# Nanobody design against a cupin domain protein

The target is a cupin type-2 domain-containing protein from Burkholderiales.

Target sequence: MNVTRSHEGQTVQVLGDRVTIKLPSDQSTHGLSIVTVHVPPGSGTPCVTHAQEEEVYFVLEGELLMHTPTERHHLQAGDMVHLPPLTPHGYRNPGEQPACFLAWTVGGPMDRFFVKMAESVHELPRDLDRMQAVMAEHGVECVS

Starting nanobody, numbered sequentially along the chain: EVQLVESGGGLVQAGGSLRLSCVASGIELSHGYRAWYRQPPGNERDWVATIFRGRTDYADSVKGRFTVSRDNAKNTLYLQMNSLEPEDTATYYCWDFLEMIWGQGTLVTVSS

Structure prediction before any mutation:
């Protein structure tokens, strides 16, 4: 039995978001990774797909807007979204308060993707080429 | 649907000023990452300025002359361009990180 306390876990900054790794994929027999994502107002990601990863986001605090070119879904604390592989999705904090969600991932090491993004991408647009390279390396594609 | 529409371009004499506007629709209020780029005739698109949650940053060639700002109530991004030079002649585009979209562009021509 492995306990991770609320203040424990490797924490990385991915552009505007703070990602804390609660369960690294290499410490799970079936490649499960679990992170928390703190999203300041206005922060988020473009719409992307993941080639192999299946994800679930569960909102812990605040509001989260899930978006694609054609869809918008507002989530509140307690709401969940399931994201099978190749499902287009982006997220954004549309509110004026911080948001936080828990993300479960299987089928690929998404925790490693977050670490690599944090190591390689610090400022946009200066690091846009680096961002695209890390995304390609991890099977992440932008959808527009 | 999400759109970015630039306006405010035109012909201006060197040393003059223009203010460009970029109106977003289909996106609600955002403190998100937005930028101005420009494409001089026959050249690639160059970064001009960025705004993200009140932080601004500028290309060296425009520092002190250009100012980016936004009006969240109007969902509008502005680029104030002062002390314009002929090398500022370009089509100016706004860009949104979260939607990964460009506007149609507005042409600025600076005559000597």
């Amino acid at each position: 039995m492995n306990v991770t306390r609320s203040h424990e876990g490797q924490t990385v900054q991915v552009l505007g978001d703070r990602v804390t790794i609660k369960l690294p994929s290499d410490q799970s027999t079936h490649g499960l990774s679990i992170v928390t994502v703190h999203v300041p107002p206005g922060s988020g990601t473009p719409c992307v797909t993941h080639a192999q990863e299946e994800e679930v986001y569960f909102v812990l605090e605040g509001e989260l807007l899930m978006h694609t070119p054609t869809e918008r879904h507002h989530l509140q604390a307690g709401d969940m979204v399931h994201l099978p592989p190749l499902t287009p999705h982006g997220y954004r904090n549309p509110g004026e308060q911080p948001a936080c969600f828990l993300a479960w991932t299987v089928g690929g090491p998404m925790d490693r993707f977050f670490v690599k993004m944090a190591e390689s991408v610090h400022e946009l647009p200066r690091d846009l080429d680096r961002m695209q390279a890390v995304m390609a390396e991890h099977g992440v594609e932008c959808v527009s | 649907e999400v759109q970015l529409v630039e306006s405010g371009g035109g012909l201006v004499q060197a040393g003059g000023s223009l203010r460009l506007s970029c109106v977003a629709s289909g996106i609600e209020l955002s403190h998100g990452y937005r930028a101005w780029y420009r494409q001089p005739p026959g050249n690639e698109r160059d970064w001009v300025a960025t705004i993200f949650r009140g932080r601004t940053d500028y290309a060296d060639s425009v520092k002190g002359r250009f100012t980016v700002s936004r009006d969240n109530a109007k969902n509008t991004l502005y680029l104030q361009m002062n002390s314009l030079e002929p090398e500022d002649t370009a089509t100016y585009y706004c860009w949104d990180f979260l939607e990964m979209i460009w506007g149609q562009g507005t042409l600025v021509t600076v005559s000597s």

All structures and effects on binding described here are computed by a model, not measured.

Mutant 1. The nanobody takes T50I and F52Y in CDR2 and L98R in CDR3, and the model finds it less likely to bind than the starting design. Originally, T50 grazes target L124 and P125, F52 rests on target G16, and L98 lies against target G44, T45 and R92. The mutant has no reliable pose. An arginine beside target R92 could be repelled, but its effect cannot be separated from the other two changes. The starting design remains the current lead.

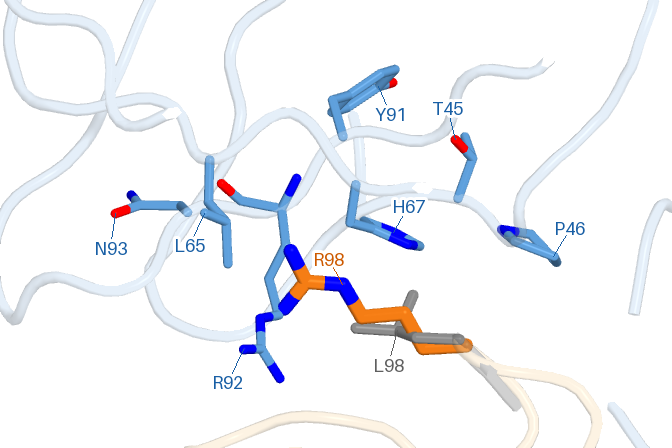
L98R overlaid on the earlier design's pose near target T45, H67 and R92, with the old side chain gray, the new one orange and the target's residues blue. The close-ups each come from a single predicted structure, whose polar contacts are dashed; the discussion ignores those that don't recur across predictions.

Mutant 2. Combining L29Y in CDR1, T50M in CDR2 and M100V in CDR3 makes binding less likely, by the model. In the current lead, L29 has no stable contact, T50 only brushes the target, and M100 sits against target P46. The shorter valine might reach that proline poorly, but the mutant's placement is too uncertain to tell.

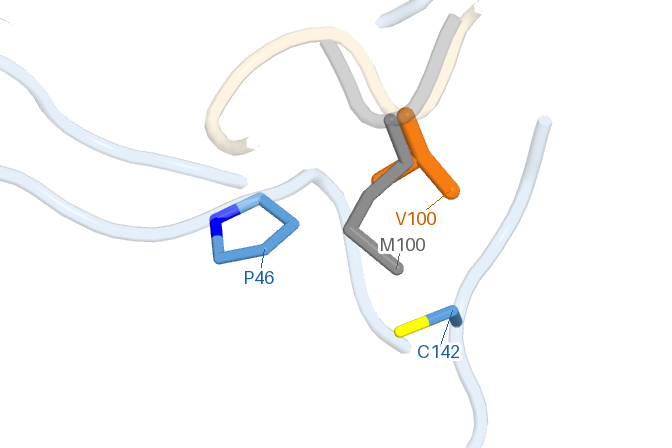
M100V with target P46 and C142.

Mutant 3. With M100I alone, the nanobody is predicted to be less likely to bind. The model cannot place it with confidence, so the new contacts are unknown. Both side chains are hydrophobic, which points to shape: flexible methionine may fit against target P46 where a residue branched near the backbone does not.

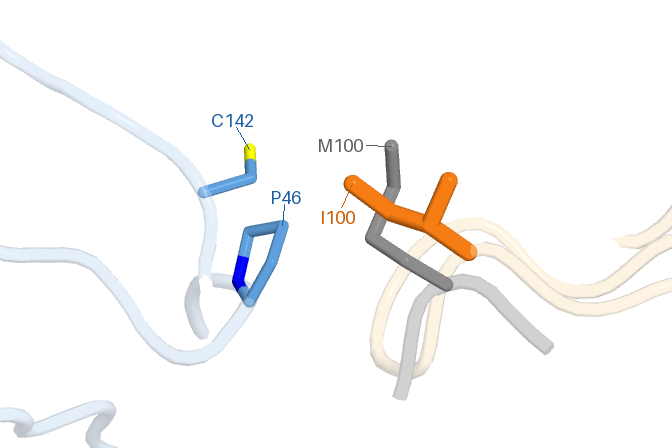
M100I with target P46 and C142.

Mutant 4. G32T in CDR1, with F52I and R53L in CDR2, leaves the modelled likelihood of binding about the same. Position 32 loses its faint contact with target G42 and position 52 leaves target G16, while L53 keeps the arginine's contact with target P40 and adds S43. In the nanobody framework, A35 meets target P125 as W47 leaves it, and Y37 hydrogen bonds to the target backbone at P125 and R126. The salt bridge from nanobody E99 to target R72 disappears. Gains and losses appear to cancel, and none of the substitutions is kept.

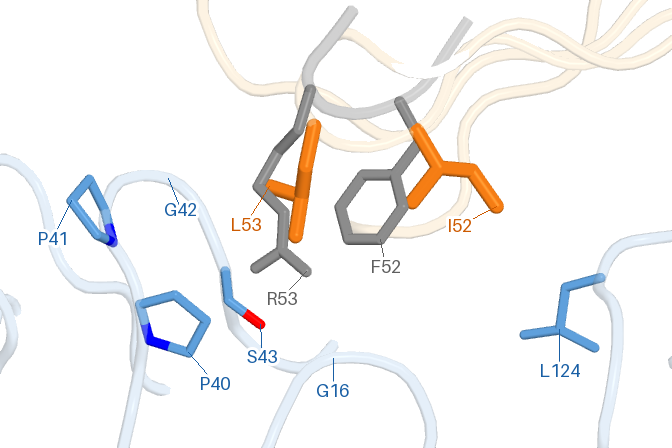
R53L and F52I near target G16, P40 and S43.

Mutant 5. The CDR3 substitution E99Y is neither more nor less likely to bind, by the model, and is not carried forward. Glutamate forms a salt bridge with target R72, whereas tyrosine only skims target H67 and R72. That charge pair therefore seems to contribute little.

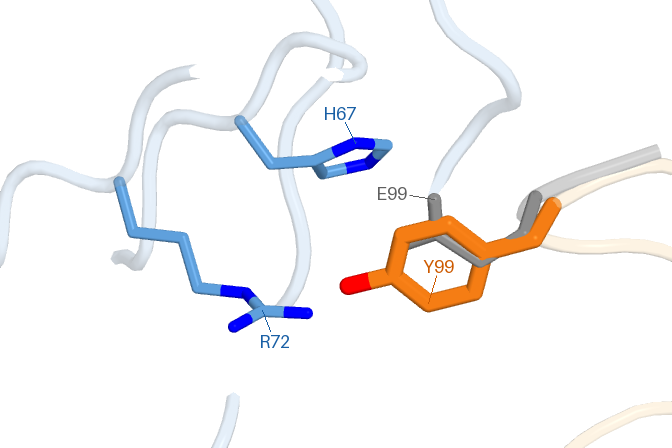
E99Y beside target H67 and R72.

Mutant 6. H31Y, R55Y and E99Q, one in each CDR, give a design the model considers less likely to bind. In the current lead, H31 lies against target P41 and G42 and hydrogen bonds to target E96, while R55 and E99 pair with target E123 and R72. Neutral replacements cannot form those salt bridges, but without a dependable pose the cause stays open.

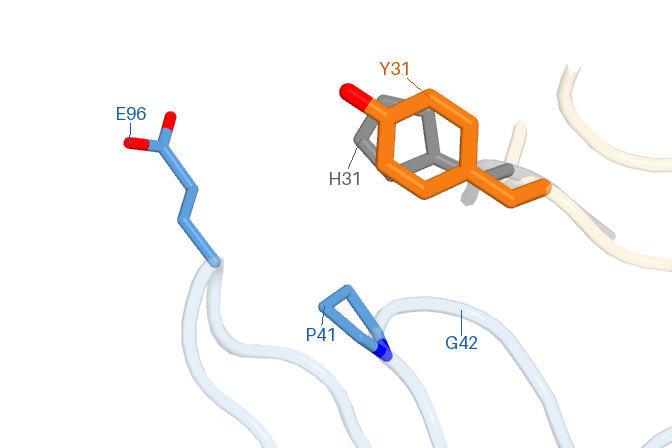
H31Y near target P41, G42 and E96.

Mutant 7. L98V in CDR3 makes the nanobody far more likely to bind, by the model. Valine keeps leucine's contacts with the target strand residues G44, T45 and R92, and adds target H67. Salt bridges also appear from nanobody D96 to target R92 and from nanobody D57 to target R126. The smaller hydrophobic side chain may let the loop settle against the strands and bring these charges into range. This mutant becomes the current lead.

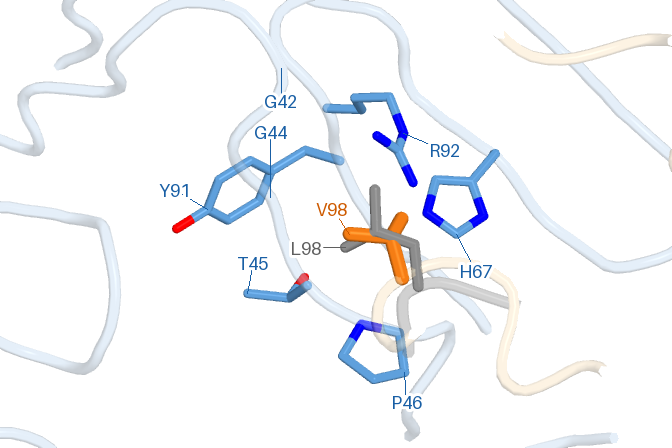
L98V among target G44, T45, H67 and R92.

Mutant 8. Adding Y33R in CDR1 raises the predicted likelihood of binding. Like tyrosine, arginine rests against target L124, but it also hydrogen bonds to the backbone of target L15. Its long stem probably preserves the packing while its tip reaches a polar partner on another loop. A close approach between the like charges of nanobody R34 and target R92 also goes away. Y33R joins L98V in the current lead.

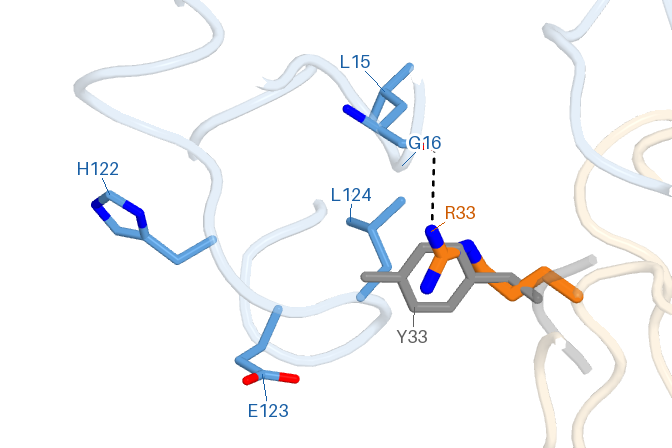
Y33R with target L15, G16, E123 and L124.

Mutant 9. With G32L in CDR1, the design is far less likely to bind, by the model. Glycine makes only glancing contact with target G42 and R92. Leucine presses on G42, but the nanobody loses its D96 salt bridge to target R92, its V98 contact with target T45 and its Y58 backbone hydrogen bond to target R126. The added bulk seems to shift the nanobody out of position, so one new contact comes at the expense of others.

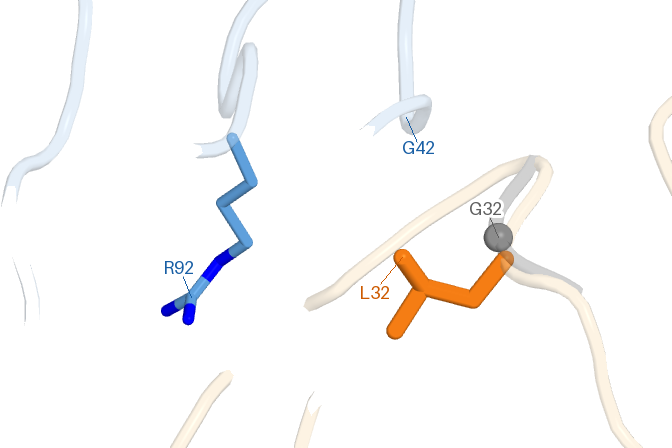
G32L beside target G42 and R92.

Mutant 10. The model rates T50L in CDR2, with V98Y and M100N in CDR3, as less likely to bind than the current lead. Position 50 trades light contact with target L124 and P125 for packing on E123. Y98 keeps target G44, T45 and R92 and hydrogen bonds to the G42 backbone, but loses H67. N100 gives up methionine's contacts with target P46 and C142. Elsewhere, nanobody R33 pairs with target E123 and R53 bonds to the target P41 backbone. Against that, target R92 loses nanobody D96 and again lies near nanobody R34, while F97 leaves target L15. Lost hydrophobic packing and poorer charge pairing at R92 may outweigh the gains, though no single substitution can be blamed.

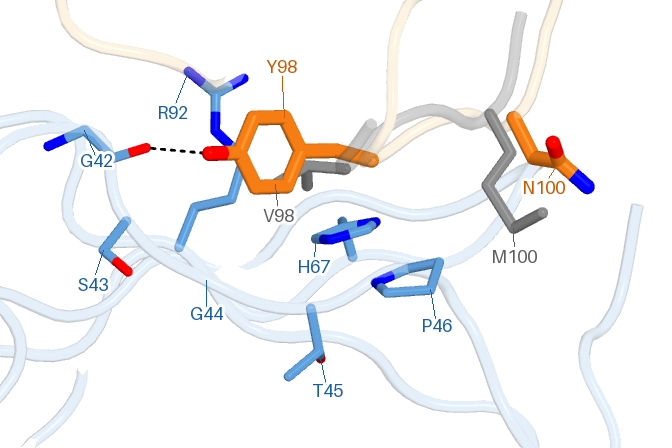
V98Y and M100N near target G42, G44, T45, P46 and R92.

Mutant 11. R53Q in CDR2 makes no appreciable difference to predicted binding. Arginine's packing against target P40 gives way to a hydrogen bond from glutamine to the backbone of target P41. This looks like an even exchange, and the current lead keeps R53.

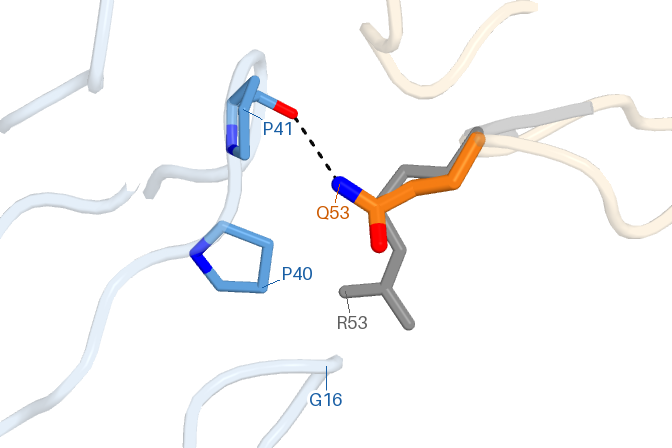
R53Q with target G16, P40 and P41.

Mutant 12. G32F in CDR1 is much less likely to bind, according to the model. No trustworthy pose emerges for it. As with leucine, the likely difficulty is that a large side chain has too little room where glycine approaches target G42 and R92. The smaller threonine is tolerated in mutant 4, although alongside other changes.

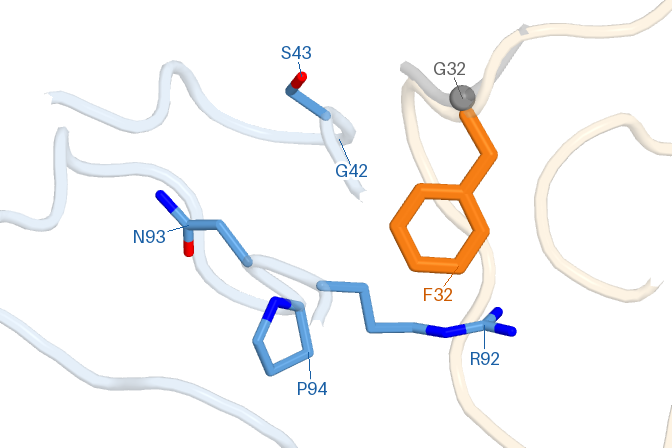
G32F near target G42, S43 and R92.

Mutant 13. M100Q in CDR3 is about as likely to bind as the current lead, by the model, and is not kept. Glutamine holds the contact with target P46 but loses the one with C142. Compared with isoleucine in mutant 3, on an earlier lead, this suggests that a long, flexible side chain matters more here than a hydrophobic one.

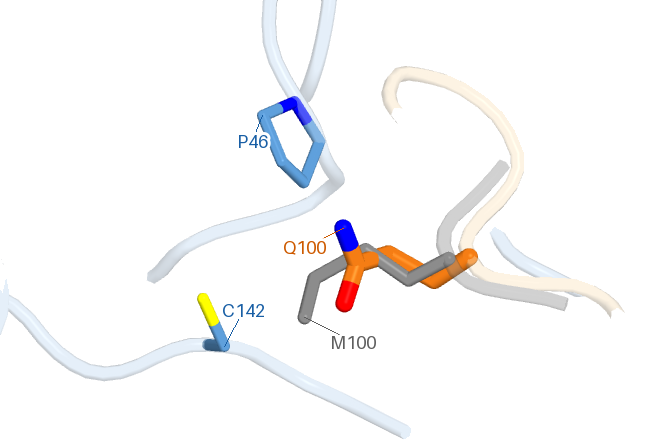
M100Q with target P46 and C142.

Mutant 14. On its own, H31Y in CDR1 sharply lowers the modelled likelihood of binding. Tyrosine still lies against target P41 but lacks histidine's hydrogen bond to target E96, and the backbone bond from nanobody Y58 to target R126 is also lost. The larger ring may disturb how the nanobody sits, though these contacts do not fully explain so large a drop.

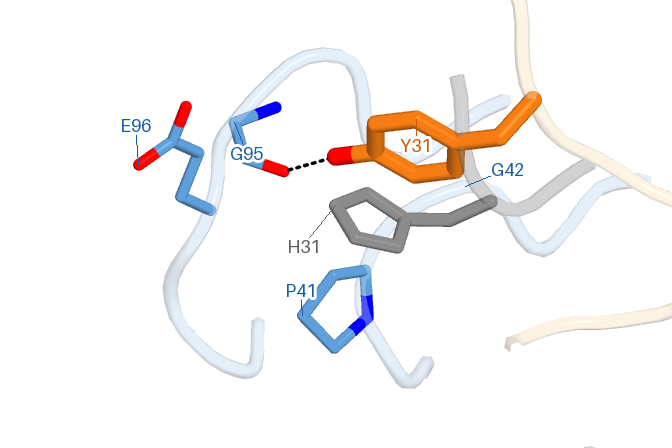
H31Y beside target P41, G42, G95 and E96.

Mutant 15. Three CDR2 substitutions, T50D, R53Y and Y58G, make binding far less likely in the model. In the current lead, T50 is just within reach of target L124 and P125, R53 rests on target P40, and the Y58 backbone bonds to target R126. The mutant cannot be placed reliably. A charge beside nonpolar residues or a backbone loosened by glycine could each be costly, but neither is tested alone.

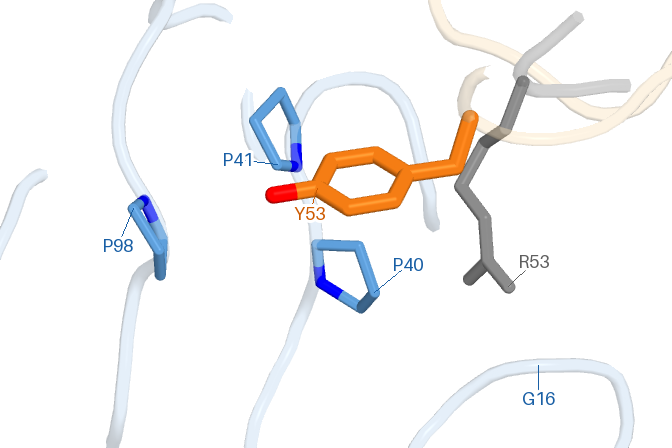
R53Y near target G16, P40, P41 and P98.

Mutant 16. S30G and H31D in CDR1, together with R53Q in CDR2, yield a design that is more likely to bind, by the model. G30 loses serine's slight contact with target G42. D31 only brushes target P41 and G42, giving up histidine's packing and its bond to target E96. Q53 again exchanges target P40 for the P41 backbone. Nearby, nanobody I27 now meets target L65, and the L29 backbone hydrogen bonds to target R92. Since R53Q alone is neutral, the CDR1 pair may help by letting that loop shift, although neither change is isolated. All three enter the current lead.

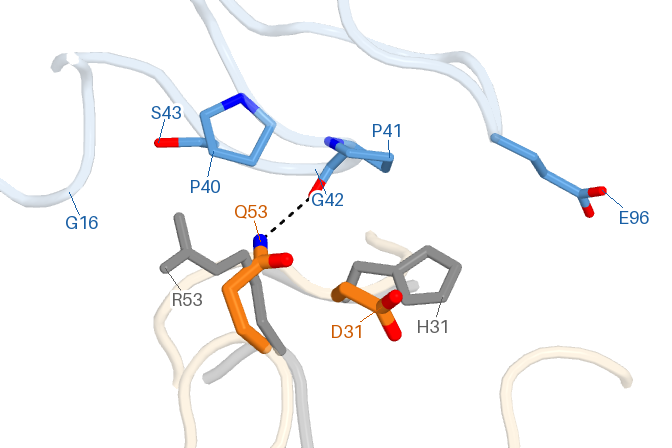
R53Q and H31D with target P40, P41, G42 and E96.

Mutant 17. D31N in CDR1 is predicted to be less likely to bind. Where aspartate hardly engages the target, asparagine lies against target P41 and hydrogen bonds to target E96. However, nanobody I27 leaves target L65, and both L29 and D96 lose their bonds to target R92. The two side chains are nearly the same size, so charge is the probable difference: aspartate may keep the loop away from the acidic E96 and nearer R92. D31 stays.

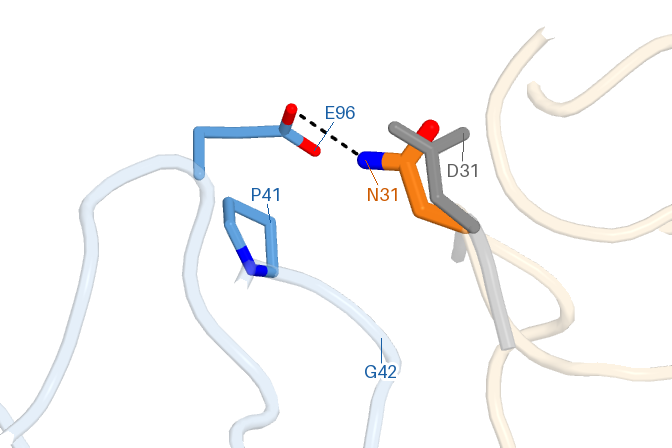
D31N near target P41, G42 and E96.

Mutant 18. D57R in CDR2, with F97Y and E99Q in CDR3, leaves the nanobody far less likely to bind, by the model. D57 pairs with target R126 despite lying near the like charge of target E123, whereas R57 pairs with E123. Y97 keeps phenylalanine's contacts with target L15, P46, L124 and M131. Q99 loses the salt bridge to target R72 and only grazes H67. The nanobody E28 backbone gains a bond to target R92, but I27 leaves target L65, and W47 and Y58 both lose target R126. Releasing R126 or placing a hydroxyl among hydrophobic residues could explain the drop, but the effects cannot be separated.

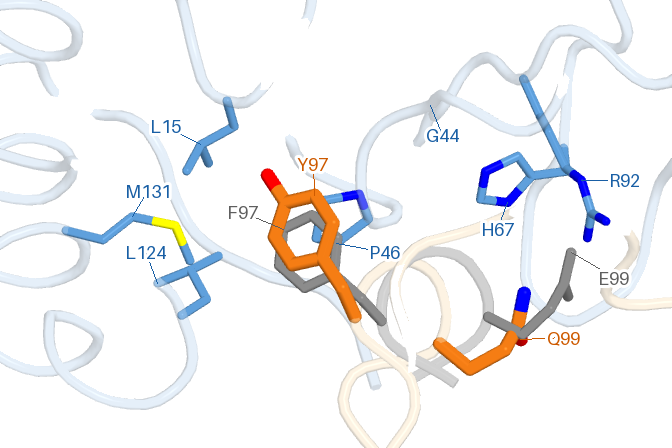
F97Y and E99Q among target L15, P46, H67, L124 and M131.

The best design overall is mutant 16, which carries S30G, H31D, Y33R, R53Q and L98V. The model places it confidently and finds it far more likely to bind than the starting nanobody.

Final sequence: EVQLVESGGGLVQAGGSLRLSCVASGIELGDGRRAWYRQPPGNERDWVATIFQGRTDYADSVKGRFTVSRDNAKNTLYLQMNSLEPEDTATYYCWDFVEMIWGQGTLVTVSS

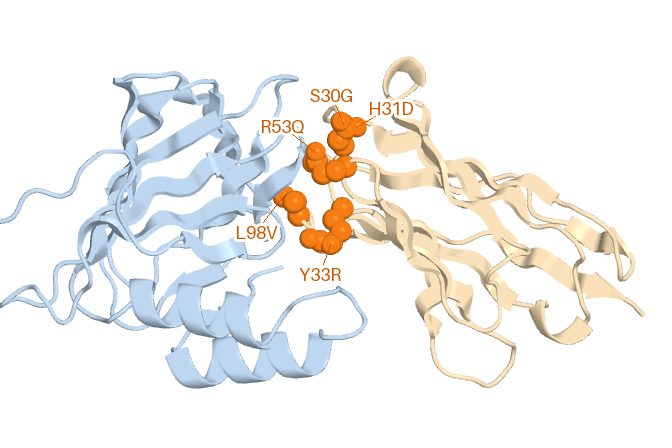
The final complex, with the target pale blue, the nanobody pale orange and the side chains that differ from the start as orange spheres.

The predictions favor a hydrophobic center in CDR3, with F97 against target L15, P46, L124 and M131, and a compact valine at 98 against target G44, T45, H67 and R92. They also favor arginine at 33, which both packs against target L124 and bonds to the L15 backbone. Around this center, the best design holds two target arginines: R92 through nanobody D96 and the L29 backbone, and R126 through nanobody W47, D57 and the Y58 backbone. In CDR1, glycine at 32 and aspartate at 31 are preferred, with I27 reaching target L65. Position 100 suits a long, flexible side chain such as methionine or glutamine, while 53 and 99 tolerate some change.

The model disfavors bulky residues at 32, tyrosine or asparagine at 31, and isoleucine at 100. Large residues at 98 and substitutions at 50, 57 or 97 appear only in combinations that fare worse, so the evidence against them is weaker. An extra local contact is generally not predicted to help when it costs the nanobody its bonds to target R92 or R126.